Swapping side chains on a minibinder for ribosomal protein uL6

Our starting design is a 63-residue minibinder with three helices, modelled against uL6, a protein of the archaeal large ribosomal subunit.

Target: MVKIAFFKEELEIPDGVKVTLEGNHQIRVKGPNGNIKKDFSHIRGIKVSVKDKKVIFSTNFPKSGTLALTKTVVSIINNLIIGVQTNYKYVSKIAYSHFPCSIRIDKKNKRLFVENFLGERAPRSSKYPDNVKVELKGDDVYFIGPDKELLGQSAANVKMACKIRKKDPRVFQDGVYLYKKQLGEEVFWEIT

Starting binder: DDDEYEEILVELLKEREKVKTPEEYDEFLEKLEESKKRMYEIVEDEDIRNFISMMILYFMEGN

Predicted complex (target, then binder):
Amino acid sequence: MVKIAFFKEELEIPDGVKVTLEGNHQIRVKGPNGNIKKDFSHIRGIKVSVKDKKVIFSTNFPKSGTLALTKTVVSIINNLIIGVQTNYKYVSKIAYSHFPCSIRIDKKNKRLFVENFLGERAPRSSKYPDNVKVELKGDDVYFIGPDKELLGQSAANVKMACKIRKKDPRVFQDGVYLYKKQLGEEVFWEIT
Amino acid sequence: DDDEYEEILVELLKEREKVKTPEEYDEFLEKLEESKKRMYEIVEDEDIRNFISMMILYFMEGN
């Protein structure tokens, strides 16, 4: 087994983006289209610094698990750097077979209500974060913002709120399903 | 105590990499929620809980 004495990875900070460390465990990423703070805890031995237009991640004598988590943090921050320049859009499709259902957005409480789901009297509901914008366009639900992980969470939450007890053999069950991911207007993932 | 949540996170990362189908993804999300509750029962430190939440979000996205 090859031991790694030191691991280092760097992210370039593009023009228009500012990355700052706040306190001992928080990173703020600010750009023309977002200002997001991420709270990272102490992974044993991880060190984060900002110098010379770079975000520098380093780890001394990492265990293989610590290294994997460190690389994940690097990926999360890189995604934010991209997203604060040009927001992401995740698109979910409202699907039903028999009972037409619709979504109502409660912007005050940051909740989505899926009404008449399977004919149920009580709507299915899920929350979404303050820094996620939700829009309806026909049968599509758009989740928009600089933090793609929060968009993924928002889409997953409404999908899980509409979870039907299993026995169903197929994917086309009634529900709200994420089917497209965009960076701005450019599609980078879509179910066919 | 402190190492236990990290081991759970690493296991979740490995499990996420094995997910191929929508059914497997739905099963993973259920396991993810259970693991989050377990990690929160072990860890009371708010900063560590915030880190756990950030990692959970990443696993849900699947990058």

The binder's first helix lies against target G65, A68 and L69, and its second offers acidic side chains to target K159 and K163. The third sets F51, M54, M55 and Y58 against a largely nonpolar patch that includes target F40, I43, T72, V73 and I76. The tail ends near target Y90, K148 and K181.

All structures here are computed, and each outcome is inferred from a predicted complex rather than measured. Every step swaps residues in the binder and is compared with the baseline, the best design so far.

Q: Is the E61→D variant predicted to bind more tightly than the baseline?

A: No, about as tightly. In the tail, E61 hydrogen bonds to target Y90 and forms a salt bridge with K181. The shorter aspartate keeps both and adds a bridge to target K148, but also sits near the like charge of E149. Gain and cost may cancel.

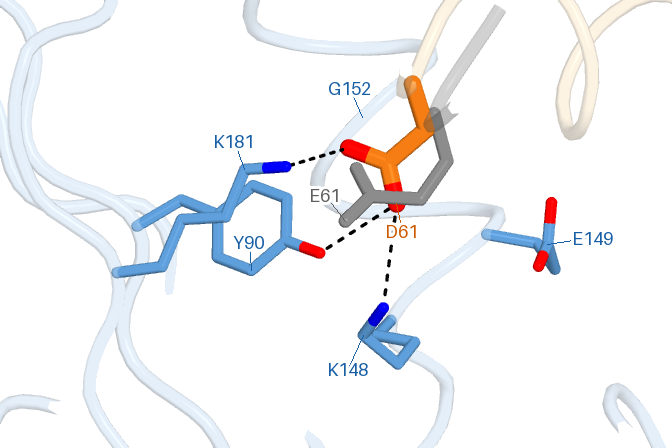
E61→D near target Y90, K148, E149 and K181, with the old side chain gray, the new one orange and target residues blue. Here and below, any dashes link polar atoms that lie close in one sampled model; a bond that most other predictions lack is treated as absent in the text.

Q: Is it true that D3→E, M54→L and Y58→F together would leave predicted binding unaffected?

A: Yes, essentially. Position 3, in the first helix, trades a salt bridge with target R44 for one with K63. In the third helix, leucine keeps methionine's contacts with target K38, F40 and I76, while phenylalanine keeps tyrosine's with T72, S75, I76 and E149. The tyrosine hydroxyl seems dispensable in this combination.

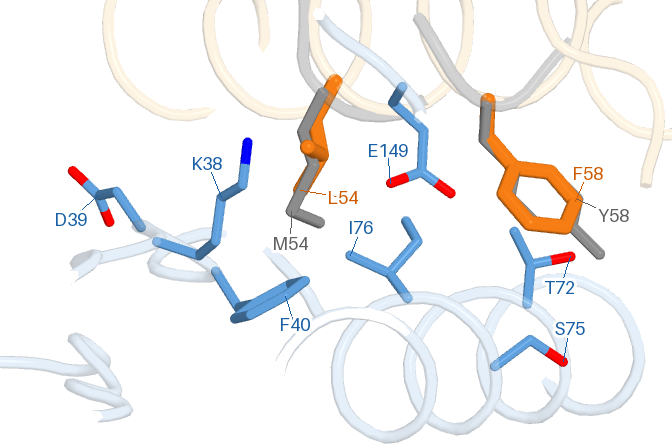
Y58→F and M54→L beside target K38, F40, T72, I76 and E149.

Q: Does N50→K push the predicted affinity up or down?

A: Neither, it seems. N50, in the third helix, hydrogen bonds to target D39. Lysine might seem a natural partner for that acid, but it merely rests against it, losing the hydrogen bond without forming a salt bridge.

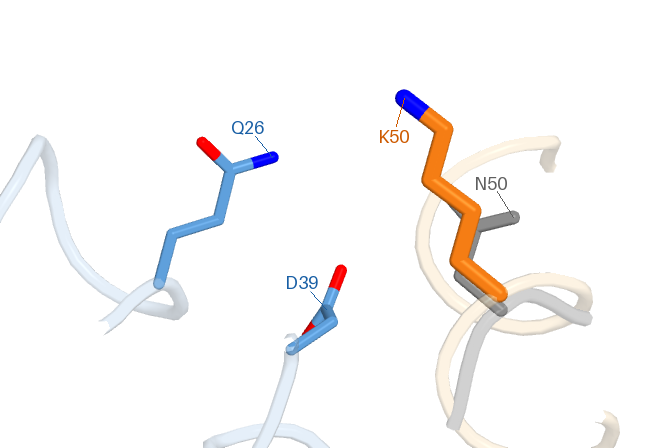
N50→K with target Q26 and D39.

Q: With D3→S, M54→I and M60→P, should we expect tighter binding?

A: No, far weaker binding is predicted, and the binder cannot be placed reliably. Serine removes the charge that paired with target R44. Isoleucine brings a branch near the backbone at target F40 and I76, and proline may distort the third helix where M60 met target Q153. Any of these could be responsible.

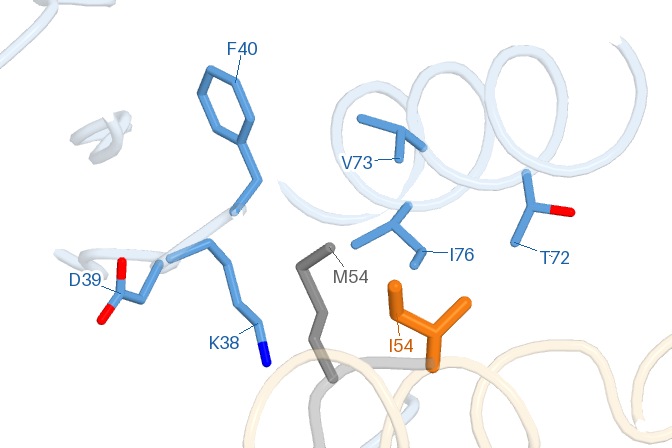
M54→I, laid onto the earlier design's pose, near target K38, F40 and I76.

Q: Would predicted binding be unchanged by L9→G, D26→N and I48→R?

A: No, it drops sharply, leaving no trustworthy arrangement to inspect. Glycine removes the side chain that met target L69 and may loosen the first helix. Asparagine lacks the charge that paired with target K159 and K163. Arginine puts a long, charged group where the third helix only grazed target S41. Their effects cannot be separated.

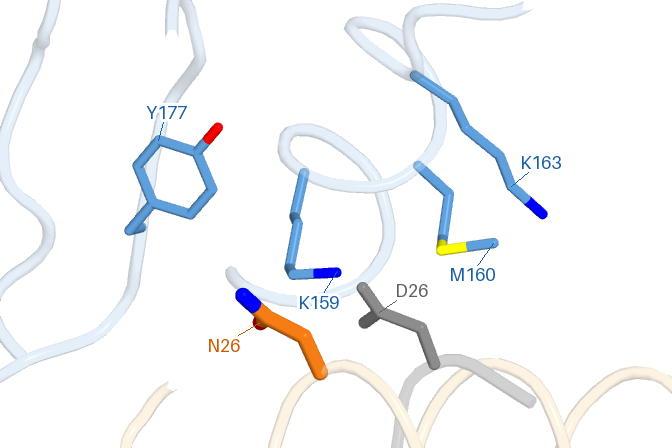
D26→N near target K159, M160 and K163.

Q: Which way do F51→L, L57→V and E61→K move the predicted affinity?

A: Far down, and the binder's position becomes uncertain. F51 had reached target F40, S41, I43 and V73, while L57 lay against Q153, and both replacements are smaller. Lysine at 61 reverses a charge beside target K148 and K181. Repulsion is plausible, but it is only one of three suspects.

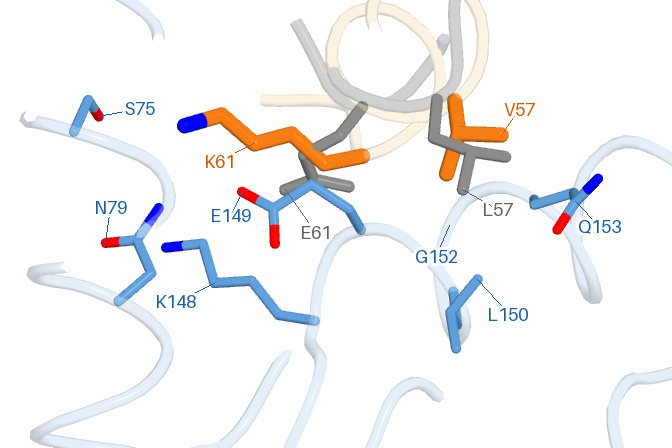
E61→K and L57→V near target K148, E149, L150 and Q153.

Q: Does the L57→P variant bind more tightly in the prediction?

A: Yes, far more tightly. Leucine touched only target Q153, whereas proline nestles against E149, L150 and Q153. Binder M60 also gains target A156, although M55 loses L69 and Y58 loses S75. Proline often disrupts helices, but late in the third helix its compact ring may allow a closer fit. This design becomes the baseline.

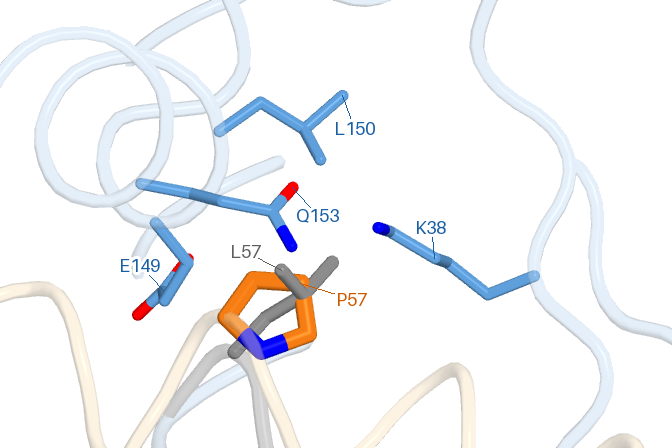
L57→P beside target E149, L150 and Q153.

Q: Is it true that M54→K would make no difference to predicted binding?

A: No, binding drops. Methionine lay against target K38, F40 and I76, and lysine finds no lasting partner. Binder L9, F51 and M55 each lose a contact too, though F51 picks up target H42. A positive charge probably suits neither the greasy patch nor the nearby target lysine.

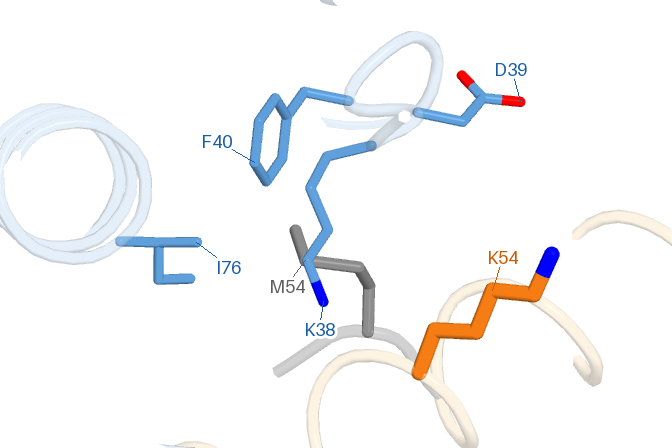
M54→K near target K38, D39, F40 and I76.

Q: What is your guess for M60→W: predicted affinity up or down?

A: Down, by a lot. At the end of the third helix, tryptophan touches the same target residues as methionine, Q153 and A156, while binder M54 loses target I76. The bulky ring may crowd the interface, but the contacts alone do not explain so large a fall.

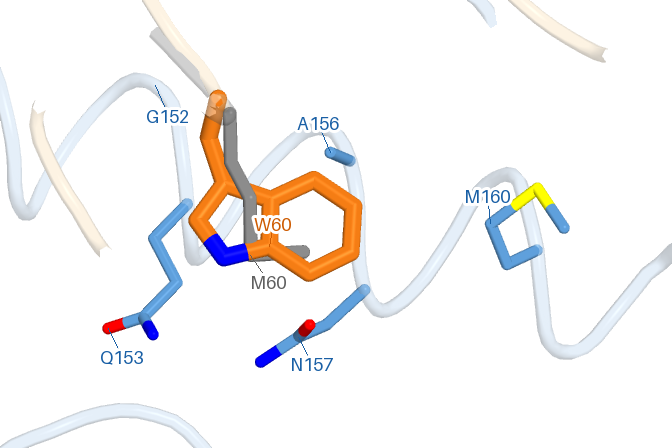
M60→W beside target Q153, A156 and M160.

Q: Is a variant with Y5→M, Y58→W and E61→P expected to bind more tightly?

A: No, far less tightly, and no dependable complex emerges. Methionine cannot repeat the hydrogen bond from Y5, in the first helix, to the backbone of target H42. Tryptophan needs more room against target T72, I76 and E149. Proline removes the acid that engaged target Y90 and K181. No single swap can be blamed.

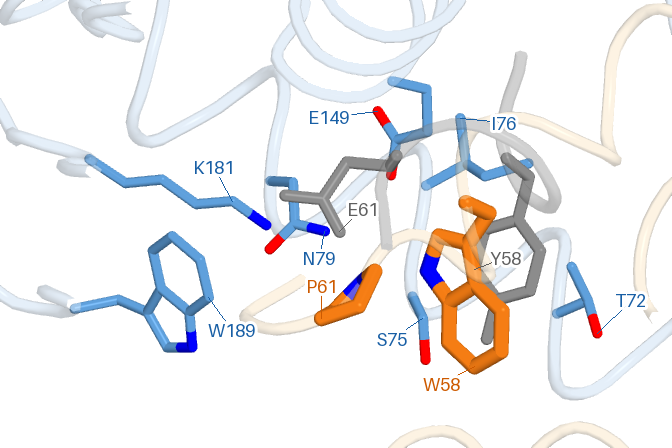
Y58→W and E61→P near target T72, I76, E149 and K181.

Q: Would L13→A leave predicted binding as it is?

A: No, it drops steeply. L13 reaches from the first helix to target A68, and alanine is too short to keep that contact. Binder M54 also loses target I76, while F51 gains H42. The leucine may both fill space at the interface and help position the binder's helices.

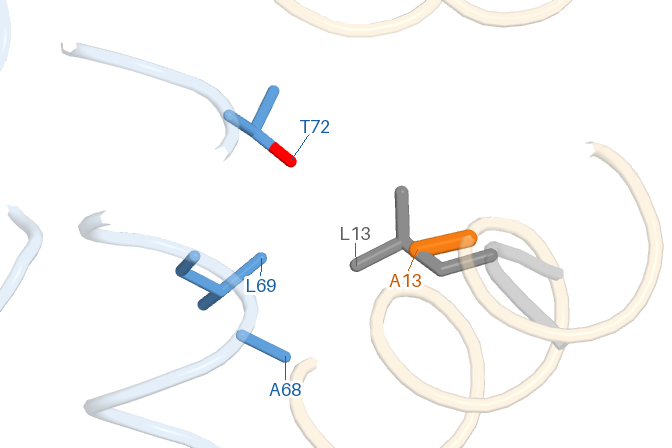
L13→A near target A68, L69 and T72.

Q: Does E30→D raise or lower the predicted affinity?

A: Neither, apparently. The shorter acid still forms the salt bridge from the second helix to target K163, so this spot seems forgiving about length.

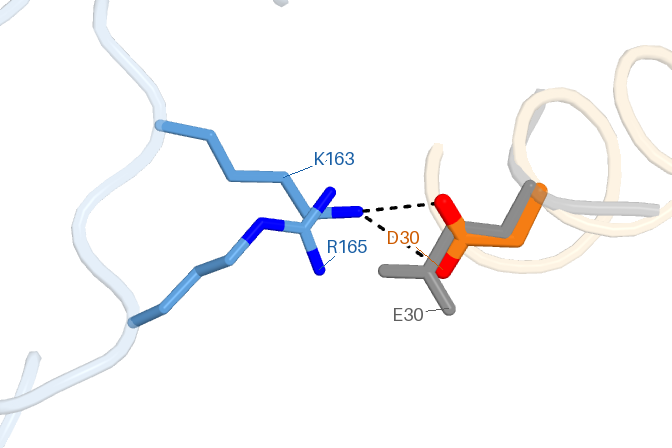
E30→D with target K163 and R165.

Q: Do E23→K, D47→Y and M54→L give a binder predicted to hold on more tightly?

A: No, about equally. Position 23, in the second helix, has no lasting partner with either charge. In the third helix, tyrosine at 47 keeps target H25, loses H42 and removes a negative charge from beside D39. Leucine at 54 again preserves the contacts with target K38, F40 and I76.

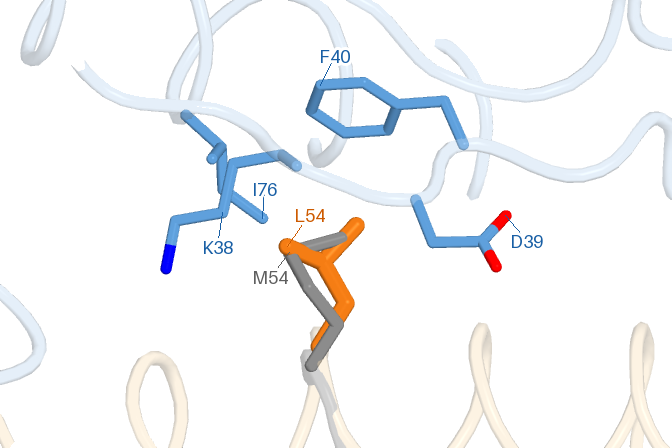
M54→L beside target K38, F40 and I76.

Q: Is it true that E46→P would leave predicted binding unaffected?

A: Yes, essentially. Neither residue holds a contact with the target from this spot early in the third helix, where proline is often tolerated. Binder M54 loses target I76 here too, so that loss alone is unlikely to explain the falls with M60→W and L13→A.

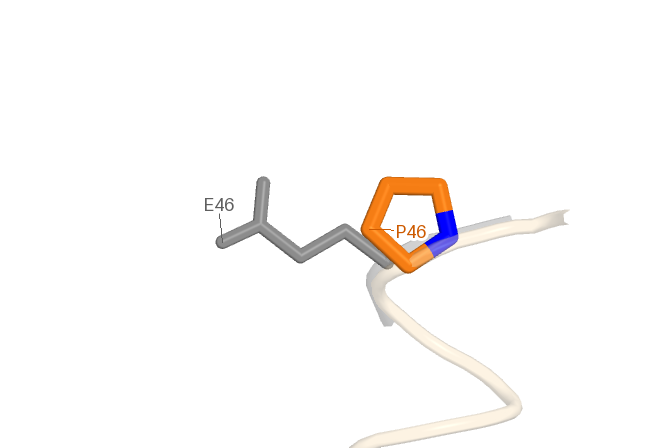
E46→P, with no target residue close enough to be drawn.

Q: And E30→Y: does the predicted affinity go up or down?

A: Neither direction, it seems. Tyrosine gives up the salt bridge to target K163 and leans on M160 instead. Binder D26 picks up K163, which may compensate.

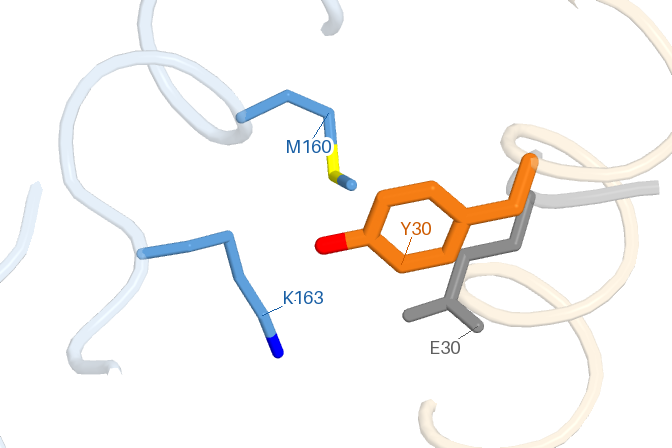
E30→Y beside target M160 and K163.

Q: Is the variant with D47→Y, M54→L and N63→P predicted to bind more tightly than the baseline?

A: Yes, more tightly. Y47 rests on target H25 and S41, without aspartate's charge near D39, and L54 keeps methionine's partners. At the tail's tip, asparagine only brushed target K181, whereas proline hydrogen bonds to it through the backbone and lies against W189. Binder E61 gains a salt bridge to target K148, and M60 gains a backbone hydrogen bond with target Q153.

The first two swaps made no difference alongside E23→K, which hints at a role for the proline, but it is never tested alone. All three enter the baseline.

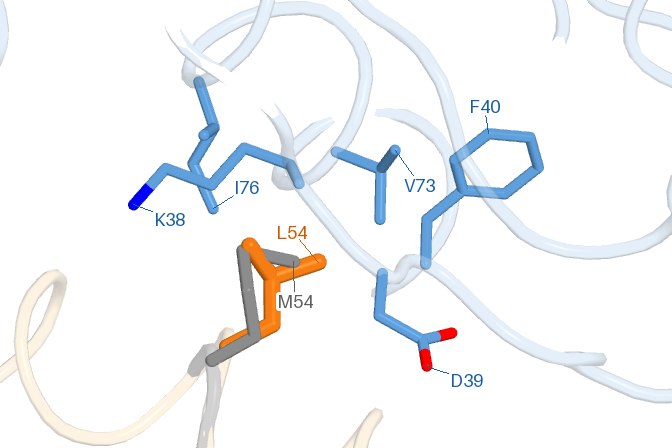
M54→L among target K38, F40, V73 and I76.

Q: On this baseline, would E46→P leave predicted binding unaffected?

A: No, binding drops. Position 46 still has no steady partner, but the backbone hydrogen bond between binder M60 and target Q153 disappears. Proline, now next to Y47, may shift the third helix, though the contacts do not establish that. A swap tolerated in one design can be costly in another, and E46 stays.

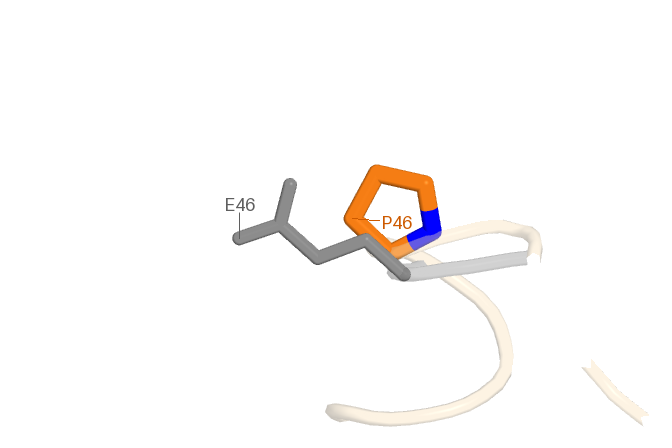
E46→P, with no target residue near enough to show.

The best design overall carries L57→P plus D47→Y, M54→L and N63→P. Its modelled interface is confident, and it is predicted to bind far better than the start.

Final binder: DDDEYEEILVELLKEREKVKTPEEYDEFLEKLEESKKRMYEIVEDEYIRNFISLMIPYFMEGP

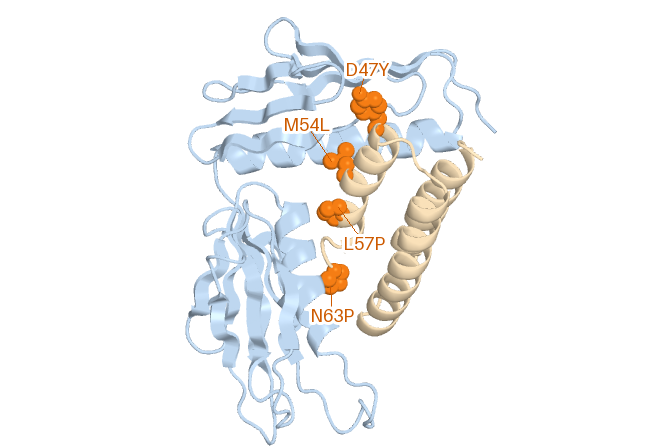
The whole final complex, with the target pale blue, the binder pale orange and side chains that differ from the start as orange spheres.

So what does this target want? The predictions favor a binder whose third helix covers the patch around target F40, I43, T72, V73 and I76, with phenylalanine at 51, methionine or leucine at 54 and tyrosine, or perhaps phenylalanine, at 58. The clearest single gain is proline at 57, against target E149, L150 and Q153. The first helix appears to need leucine's bulk at 13, facing target A68.

In the tail, the predictions favor keeping an acid at 61 near target Y90, K148 and K181. Proline at 63, against target W189, and tyrosine at 47 help as part of a set with leucine at 54. Binder positions 30 and 50 look more forgiving.

They argue against lysine at 54, tryptophan at 60, alanine at 13 and, in the final design, proline at 46. Swaps seen only in the combinations that collapsed deserve caution, but their individual effects remain unknown.